Engineer: A histidine, the residue that gives Hpt domains their name, lies in the helical site this nanobody faces. The target is a bacterial Hpt domain-containing protein.

Target sequence: MTGDGLSSPVDLSYLQEYTDGDTEMIASLLDVFRETVSESLEVLKSAIQDPSMASWKSAAHKLKGAAGYVGATHMKALCDTAQNMDEGTLEEKQARFNEILYSYERVTLFLKERKL

Starting nanobody: QVQLVESGGALVQPGGSLRLSCAASGFTDDPFLMRWYRQAPGKEREWVAGMVPRTGKTSYEDSVKGRFTISRDDARNTVYLQMNSLKPEDTAVYYCNVISDGEYWGQGTQVTVSS

In silico complex, binder last:
């Protein structure tokens, strides 16, 4: 059910396969994930007002990569859409940012419920 | 273009040591995860070791703990697998794997442990 945000915001099998189930390594990767997303979301938010798309595309690319390796496939798809914008109004960029932020909040709640 | 090239595989006697290298090129971002896998004839590819470059956290498959060490050079262009106390069951093709903006594999290097 890839891309179905209604089923699960994270497919933990990605992290389990990548680490051979090592819980400390999974925790380390999730720390890197949260740090990367926090930094890149601030850049993406600031880029909403920037008429140049360079910072927007760069931040979206980093968000897409981070979402991919933790198995947040819906979030990854939203970041891919944002990355592929060649232009956008303030309203369009705000909408894409809000979708990504909401998807990240779902990922955060999912992980918190599992004490990750 | 991203490339991973393994080297250092050889024929070695039981109890010997080898150091495998994985030269990485074409990456624009620092990798999230660097791993070594191996595949013996007629068997499935199995995970051997992993490293999270940003934190330095490492992990090893149980049968290699204490014998193998994954590391990265200061320039961050080469990943190593130091293999000590080698056993015949370590005989395999060893593959380098990197997770960054995607998953990348090298073509492998043959390690043979035989008297």
């Amino acid at each position: 059910m890839t891309g179905d945000g209604l089923s699960s915001p994270v497919d933990l099998s990605y992290l389990q396969e990548y680490t051979d189930g090592d819980t400390e390594m999974i925790a380390s990767l999730l720390d890197v994930f949260r740090e990367t997303v926090s930094e890149s979301l601030e850049v993406l938010k600031s880029a909403i007002q920037d008429p140049s798309m360079a910072s927007w595309k760069s931040a979206a690319h980093k968000l897409k990569g981070a979402a991919g390796y933790v198995g947040a496939t819906h979030m990854k798809a939203l970041c891919d859409t944002a990355q592929n914008m060649d232009e956008g109004t303030l309203e369009e960029k705000q909408a894409r940012f809000n979708e990504i932020l909401y998807s990240y909040e779902r990922v955060t709640l999912f992980l918190k419920e599992r004490k990750l | 273009q991203v490339q991973l090239v393994e080297s250092g595989g050889a024929l070695v006697q039981p109890g010997g040591s080898l150091r495998l290298s994985c030269a990485a090129s074409g990456f624009t971002d620092d990798p999230f995860l660097m791993r070594w896998y191996r595949q013996a004839p007629g068997k499935e590819r199995e995970w051997v070791a992993g490293m999270v470059p940003r934190t330095g956290k490492t992990s090893y498959e149980d049968s290699v703990k204490g014998r193998f060490t994954i590391s990265r050079d200061d320039a961050r262009n080469t990943v190593y697998l130091q293999m000590n106390s080698l056993k015949p069951e370590d005989t395999a093709v060893y593959y380098c794997n990197v997770i960054s903006d995607g998953e990348y594999w090298g073509q492998g290097t043959q390690v043979t442990v035989s008297s």

Analyst: That histidine is target H61. Numbering runs sequentially along each chain, with no antibody scheme. Every structure and binding outcome here is computed, not measured. Each trial is built on, and compared with, the best design so far, the template.

Engineer: Is the nanobody's F32M/R54K variant worth pursuing for binding?

Analyst: No, it is predicted to bind worse. In CDR1, F32 rests against target V32, G65 and Y69; methionine keeps Y69 but trades the others for Y18 and L29. In CDR2, lysine preserves R54's salt bridge to target E35 and its contact with V32, but no longer packs against E35. Either change could be responsible.

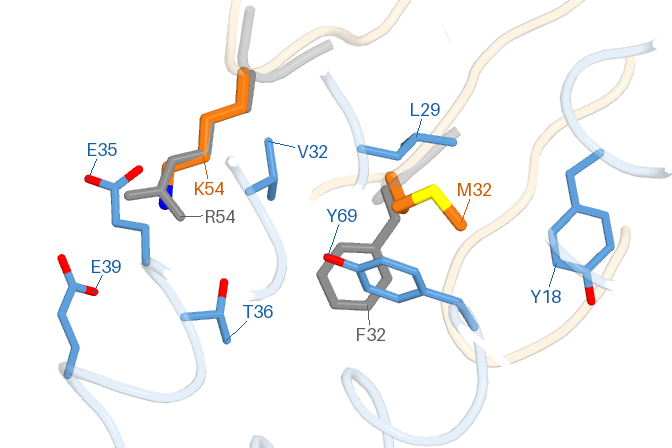
F32M/R54K is shown near target V32, E35 and Y69, with old side chains gray, new ones orange and target residues blue. Dashes in these pictures mark polar contacts in a single prediction; the discussion ignores those that don't recur across predictions.

Engineer: Does binding survive G50M/R54S/S59T intact?

Analyst: No, predicted binding weakens greatly. All three sit in CDR2. M50 reaches target T19 and M25, where glycine only grazes M25. But S54 loses the salt bridge to target E35, and T59 loses serine's hydrogen bond to target D22. The added packing apparently cannot replace those polar links.

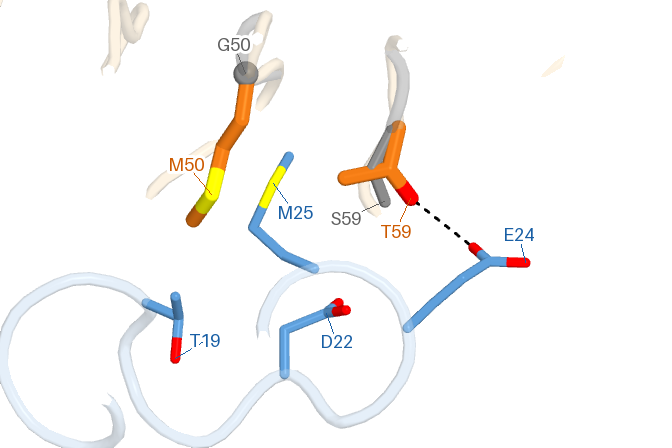
S59T and G50M appear with target T19, D22 and M25, the old binder laid onto the new pose.

Engineer: What is the expected effect of D30E/M34V?

Analyst: It is expected to enhance binding, and both changes enter the template. Neither CDR1 position has a lasting contact with the target before or after, so the contacts don't explain the gain.

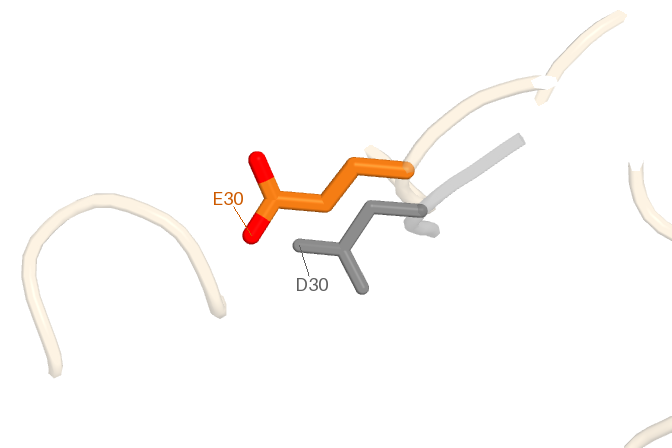
D30E is shown with no target residue close enough to draw.

Engineer: Does S100G lose or gain affinity?

Analyst: Neither, by prediction, so the template keeps serine. This CDR3 position only brushes target G65 either way, which suggests the hydroxyl contributes little.

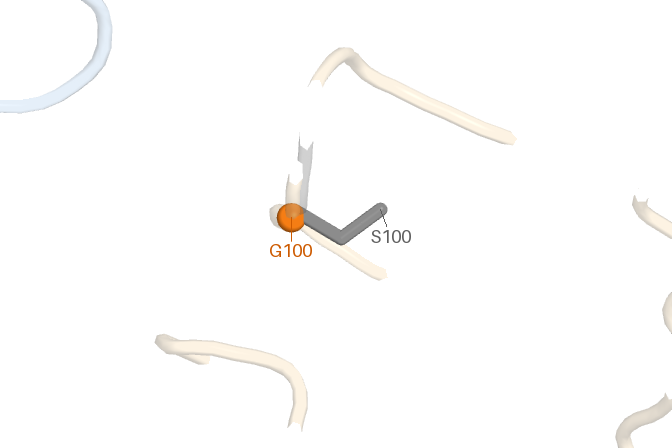
S100G is shown with no target residue near enough to include.

Engineer: Is V52L bad news for binding?

Analyst: Yes, modelled binding suffers badly. V52 in CDR2 sits against target M25 and L29. Leucine keeps both and also reaches target S28, but the binder's T55 loses its hydrogen bond to that serine. The longer side chain probably crowds a spot that valine already fills.

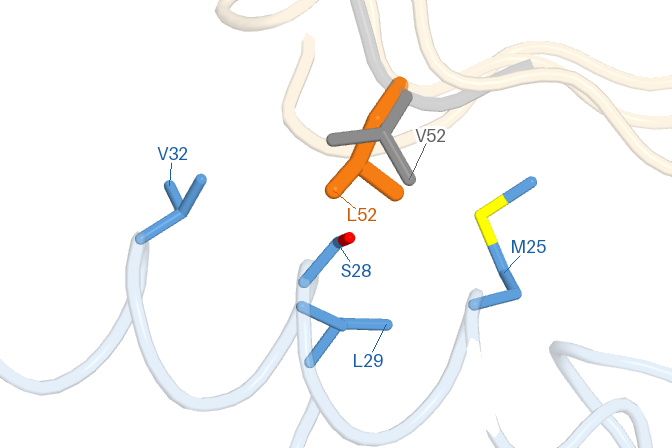
V52L appears beside target M25, S28 and L29.

Engineer: Is V52Y/D101T worth pursuing?

Analyst: No, it is predicted to bind far worse. In the template, V52 meets target M25 and L29, and D101 in CDR3 meets target H61. The variant cannot be placed reliably, so its contacts are unknown. Crowding by tyrosine would fit the leucine result, though D101T may contribute.

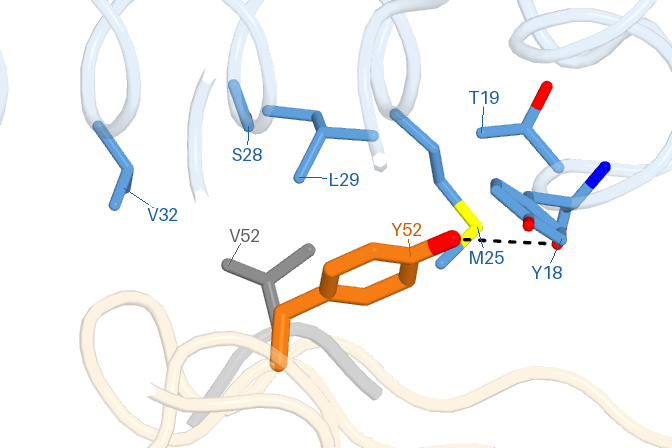
V52Y is drawn with target residues including M25, S28 and L29.

Engineer: Does binding come through G50Y/R54L intact?

Analyst: No, it weakens sharply in the prediction. Y50 packs against target M25 and hydrogen-bonds to S28, more than glycine offers. L54, however, gives up target V32 and the E35 salt bridge, only skimming T36 and K62. The binder shifts, taking its D29 off target K62 and its F32 off target G65 and A66.

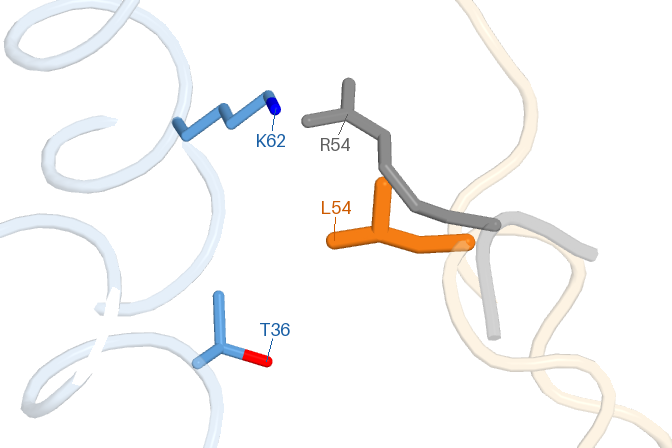
R54L appears with target T36 and K62, the old binder overlaid on the new pose.

Engineer: What should D29N/R35M do to binding?

Analyst: It is expected to diminish binding greatly. Both are in CDR1. D29 lies against target K62, whereas neutral asparagine only grazes K62 and H61. M35 touches target Y18, as arginine does. New contacts form elsewhere: binder F32 with target T36, I99 with target Y69, and a D101 hydrogen bond to target H61. Removing the charges may matter, but the contacts don't explain so large a drop.

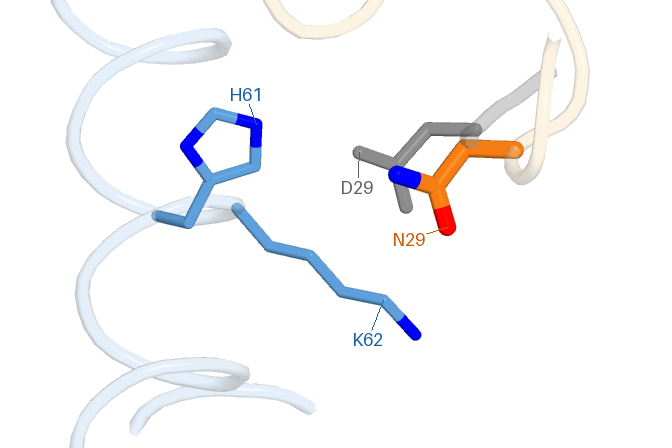
D29N is shown beside target H61 and K62.

Engineer: Does R54F gain or lose affinity against the template?

Analyst: It loses a great deal of predicted affinity. Phenylalanine still covers target V32 but cannot form a salt bridge with E35. Binder D29, F32 and D101 also lose their respective contacts with target K62, G65 and H61. This single change suggests that the positive charge helps seat the whole nanobody.

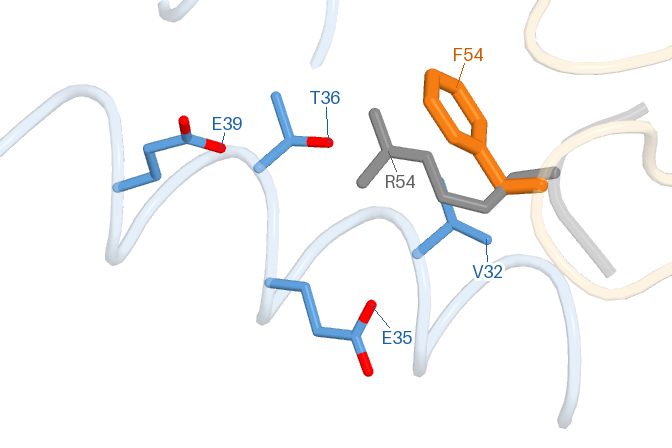
R54F appears with target V32, E35, T36 and E39.

Engineer: Is F32G/L33D bad news?

Analyst: Yes, computed binding suffers severely, and no dependable pose emerges. The template's F32 covers target V32, G65, A66 and Y69, while its CDR1 neighbour L33 meets target Y18 and L29. Deleting the ring and putting a charge against that nonpolar surface could each be costly.

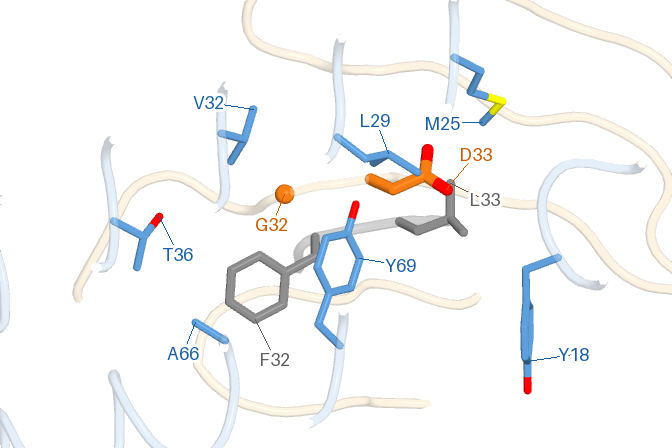
F32G/L33D is drawn with target residues including Y18, L29, V32 and Y69.

Engineer: Is F32L alone worth pursuing?

Analyst: No, it is predicted to bind far worse. Leucine retains target Y69 but loses V32, G65 and A66. Being hydrophobic seems insufficient here: the target's small glycine and alanine probably leave a shallow surface that a broad, flat ring covers best.

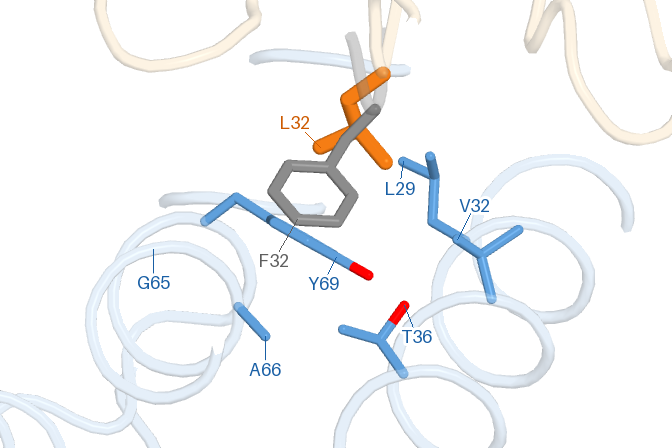
F32L appears among target V32, G65, A66 and Y69.

Engineer: Does binding hold up under V52Y/R54T/S59I?

Analyst: No, modelled binding falls steeply, and the pose is too uncertain to read. These changes enlarge the valine facing target M25 and L29, remove the charge paired with target E35, and remove the hydroxyl bonded to target D22. Their separate costs are unknown.

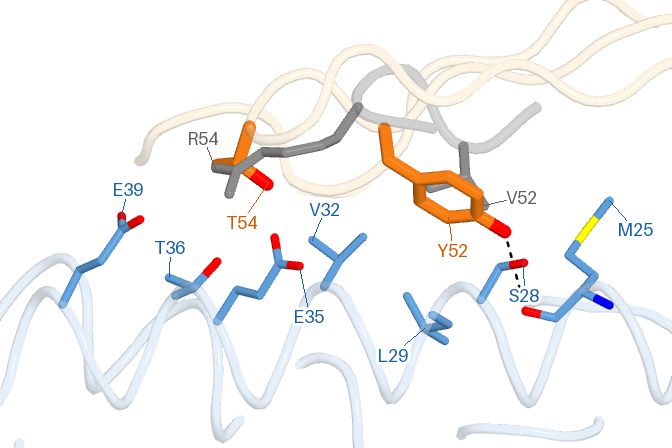
V52Y and R54T are shown with target M25, L29, V32 and E35.

Engineer: What effect is expected from D29T/L33P/I99P?

Analyst: A large loss of binding is expected, with no trustworthy placement. In the template, D29 touches target K62, L33 touches target Y18 and L29, and I99 in CDR3 also meets Y18. Proline restricts the backbone and lacks an amide hydrogen, so two of them may distort the surface facing that tyrosine.

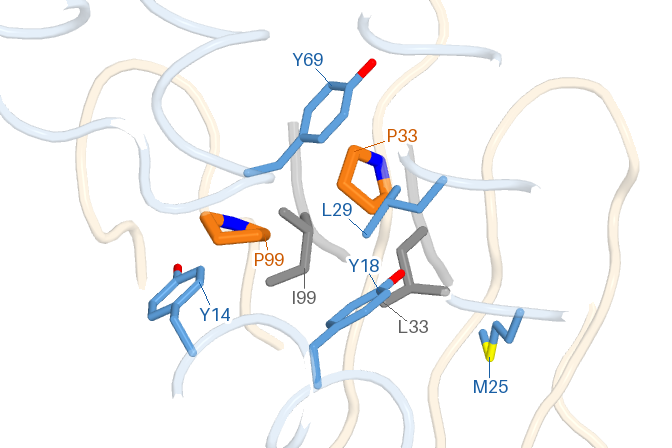
L33P and I99P are drawn with target Y18, L29 and Y69.

Engineer: Does affinity rise or fall with K57L?

Analyst: Predicted affinity rises, and L57 joins the template. Leucine gives up this CDR2 lysine's salt bridge to target E24 but keeps the packing against E24, M25 and S28. Framework W47 gains contact with target T19 and a hydrogen bond to the backbone of target Y18. A nonpolar neighbour may suit M25 better, and this salt bridge appears dispensable.

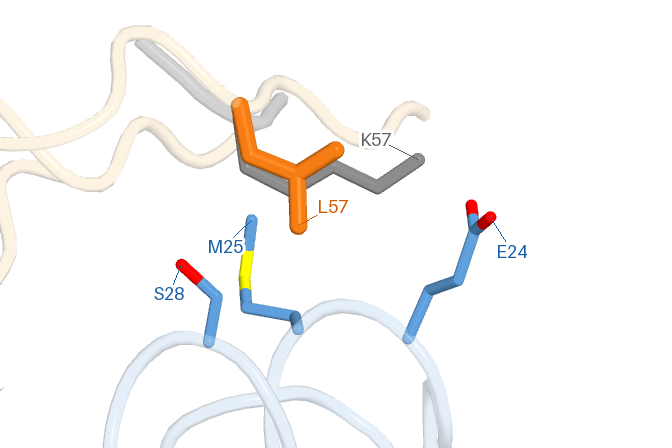
K57L appears beside target E24, M25 and S28.

Engineer: Is G102T bad news for binding?

Analyst: No, the prediction is neutral, and the template keeps glycine. Neither residue at this CDR3 position steadily touches the target. Binder D29 swaps its contact with target K62 for a hydrogen bond to H61, with no evident net benefit.

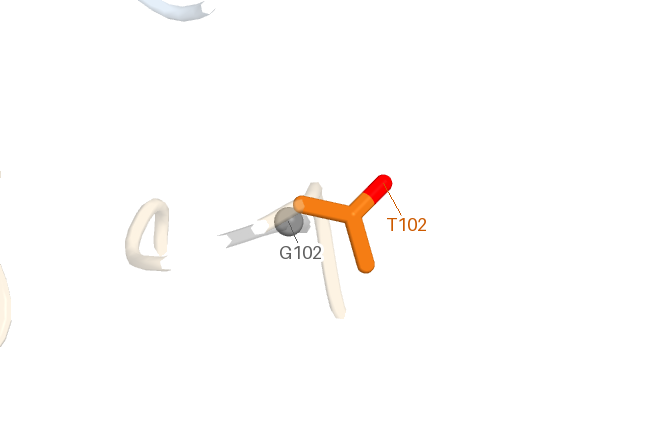
G102T is shown with no target residue within drawing range.

Engineer: Is S59G/I99V worth taking further?

Analyst: No, it is predicted to bind worse. G59 lacks serine's hydrogen bond to target D22 and scarcely reaches D22 or M25, while binder V52 also loses M25. V99 meets target Y18, as isoleucine does. The contacts point toward position 59, though the trial doesn't isolate it.

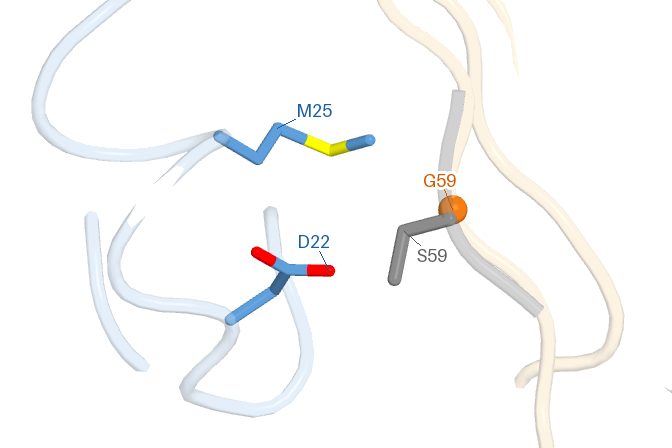
S59G appears with target D22 and M25.

Engineer: Does binding survive T28Q/I99Y/S100L intact?

Analyst: Yes, and it is predicted to improve, so all three enter the template. Y99 keeps isoleucine's contact with target Y18, adds G68 and Y69, and hydrogen-bonds to the Y69 backbone. Q28 in CDR1 loses threonine's faint touch on target H61, and L100, like serine, only brushes target G65. Binder E103 gains contact with target Y18, while R35 loses its hydrogen bond to that residue's backbone and D29 leaves target K62. Tyrosine's reach is a plausible explanation, but it is not tested alone.

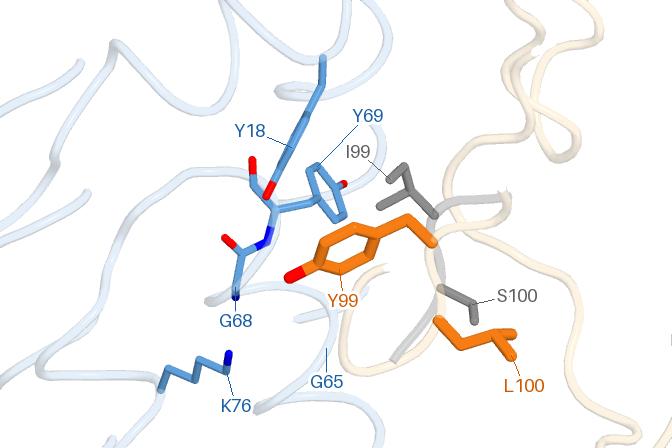
I99Y and S100L are shown with target Y18, G65, G68 and Y69.

Engineer: What is L33K/L57S expected to do?

Analyst: It is expected to diminish binding greatly, and it yields no reliable pose. The template's L33 lies against target Y18 and L29, and its L57 now against target M25. Both changes put polar groups at nonpolar contacts, where shedding their water is probably costly.

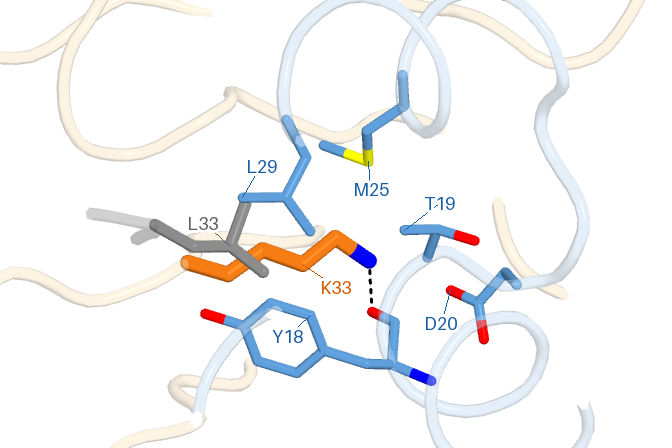
L33K is drawn with target Y18, M25 and L29.

Engineer: Does F32T/D101W lose or gain affinity?

Analyst: It loses predicted affinity. F32 now spans target V32, T36, G65, A66 and Y69, of which threonine keeps only Y69. W101 still touches target H61 but lacks aspartate's hydrogen bond. Binder Y99 gains a hydrogen bond to the target's G65 backbone, while R54 loses a salt bridge that the template makes to target E39. The drop is milder than with F32L, but the template and the accompanying change differ, so threonine need not beat leucine.

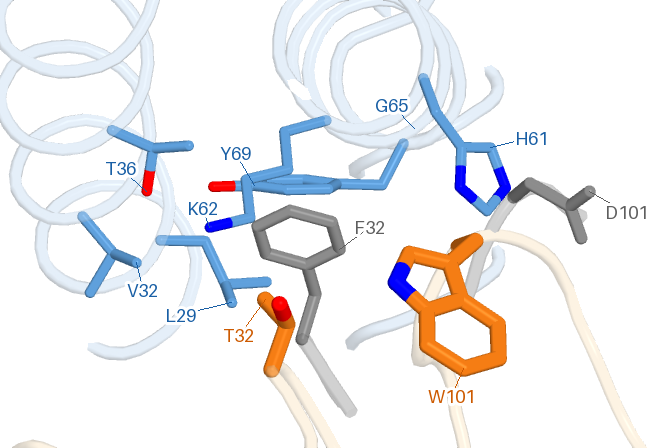
F32T/D101W appears with target V32, H61, G65 and Y69.

Engineer: Which design comes out best overall?

Analyst: The one carrying T28Q/D30E/M34V/K57L/I99Y/S100L. It is predicted to bind far better than the start, and its interface is modelled with confidence.

Final sequence: QVQLVESGGALVQPGGSLRLSCAASGFQDEPFLVRWYRQAPGKEREWVAGMVPRTGLTSYEDSVKGRFTISRDDARNTVYLQMNSLKPEDTAVYYCNVYLDGEYWGQGTQVTVSS

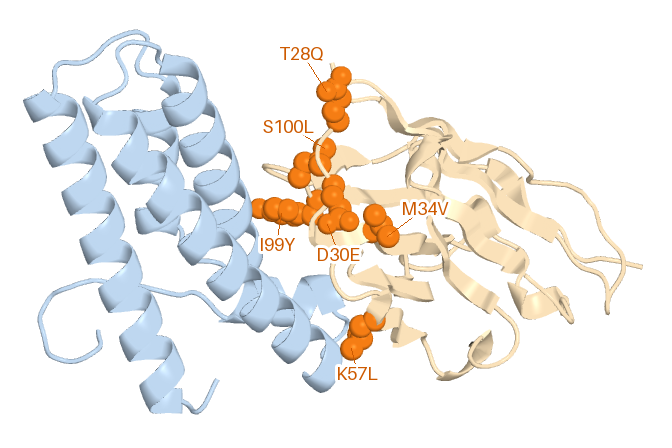
The final complex shows the target in pale blue and the binder in pale orange, with side chains that differ from the start as orange spheres.

Engineer: So what does this target want from a binder?

Analyst: The predictions favor a closely fitted hydrophobic centre: an aromatic F32 over target V32, G65, A66 and Y69, a nonpolar L33 against target Y18 and L29, and a compact V52 against target M25 and L29. Leucine beats lysine at binder position 57, beside M25. The best design also extends Y99 toward target G68 and Y69, though that change arrives with others, and carries D30E/M34V, whose benefit is unexplained.

Around the centre, they favor keeping a positive R54 for target E35 and E39, small hydroxyl side chains at T55 and S59 for target S28 and D22, and probably D101 for target H61. They argue against shrinking binder position 32, enlarging 52 or neutralizing 54. On the evidence of combined changes, they also discourage a charge or proline at 33 and bulk at 50.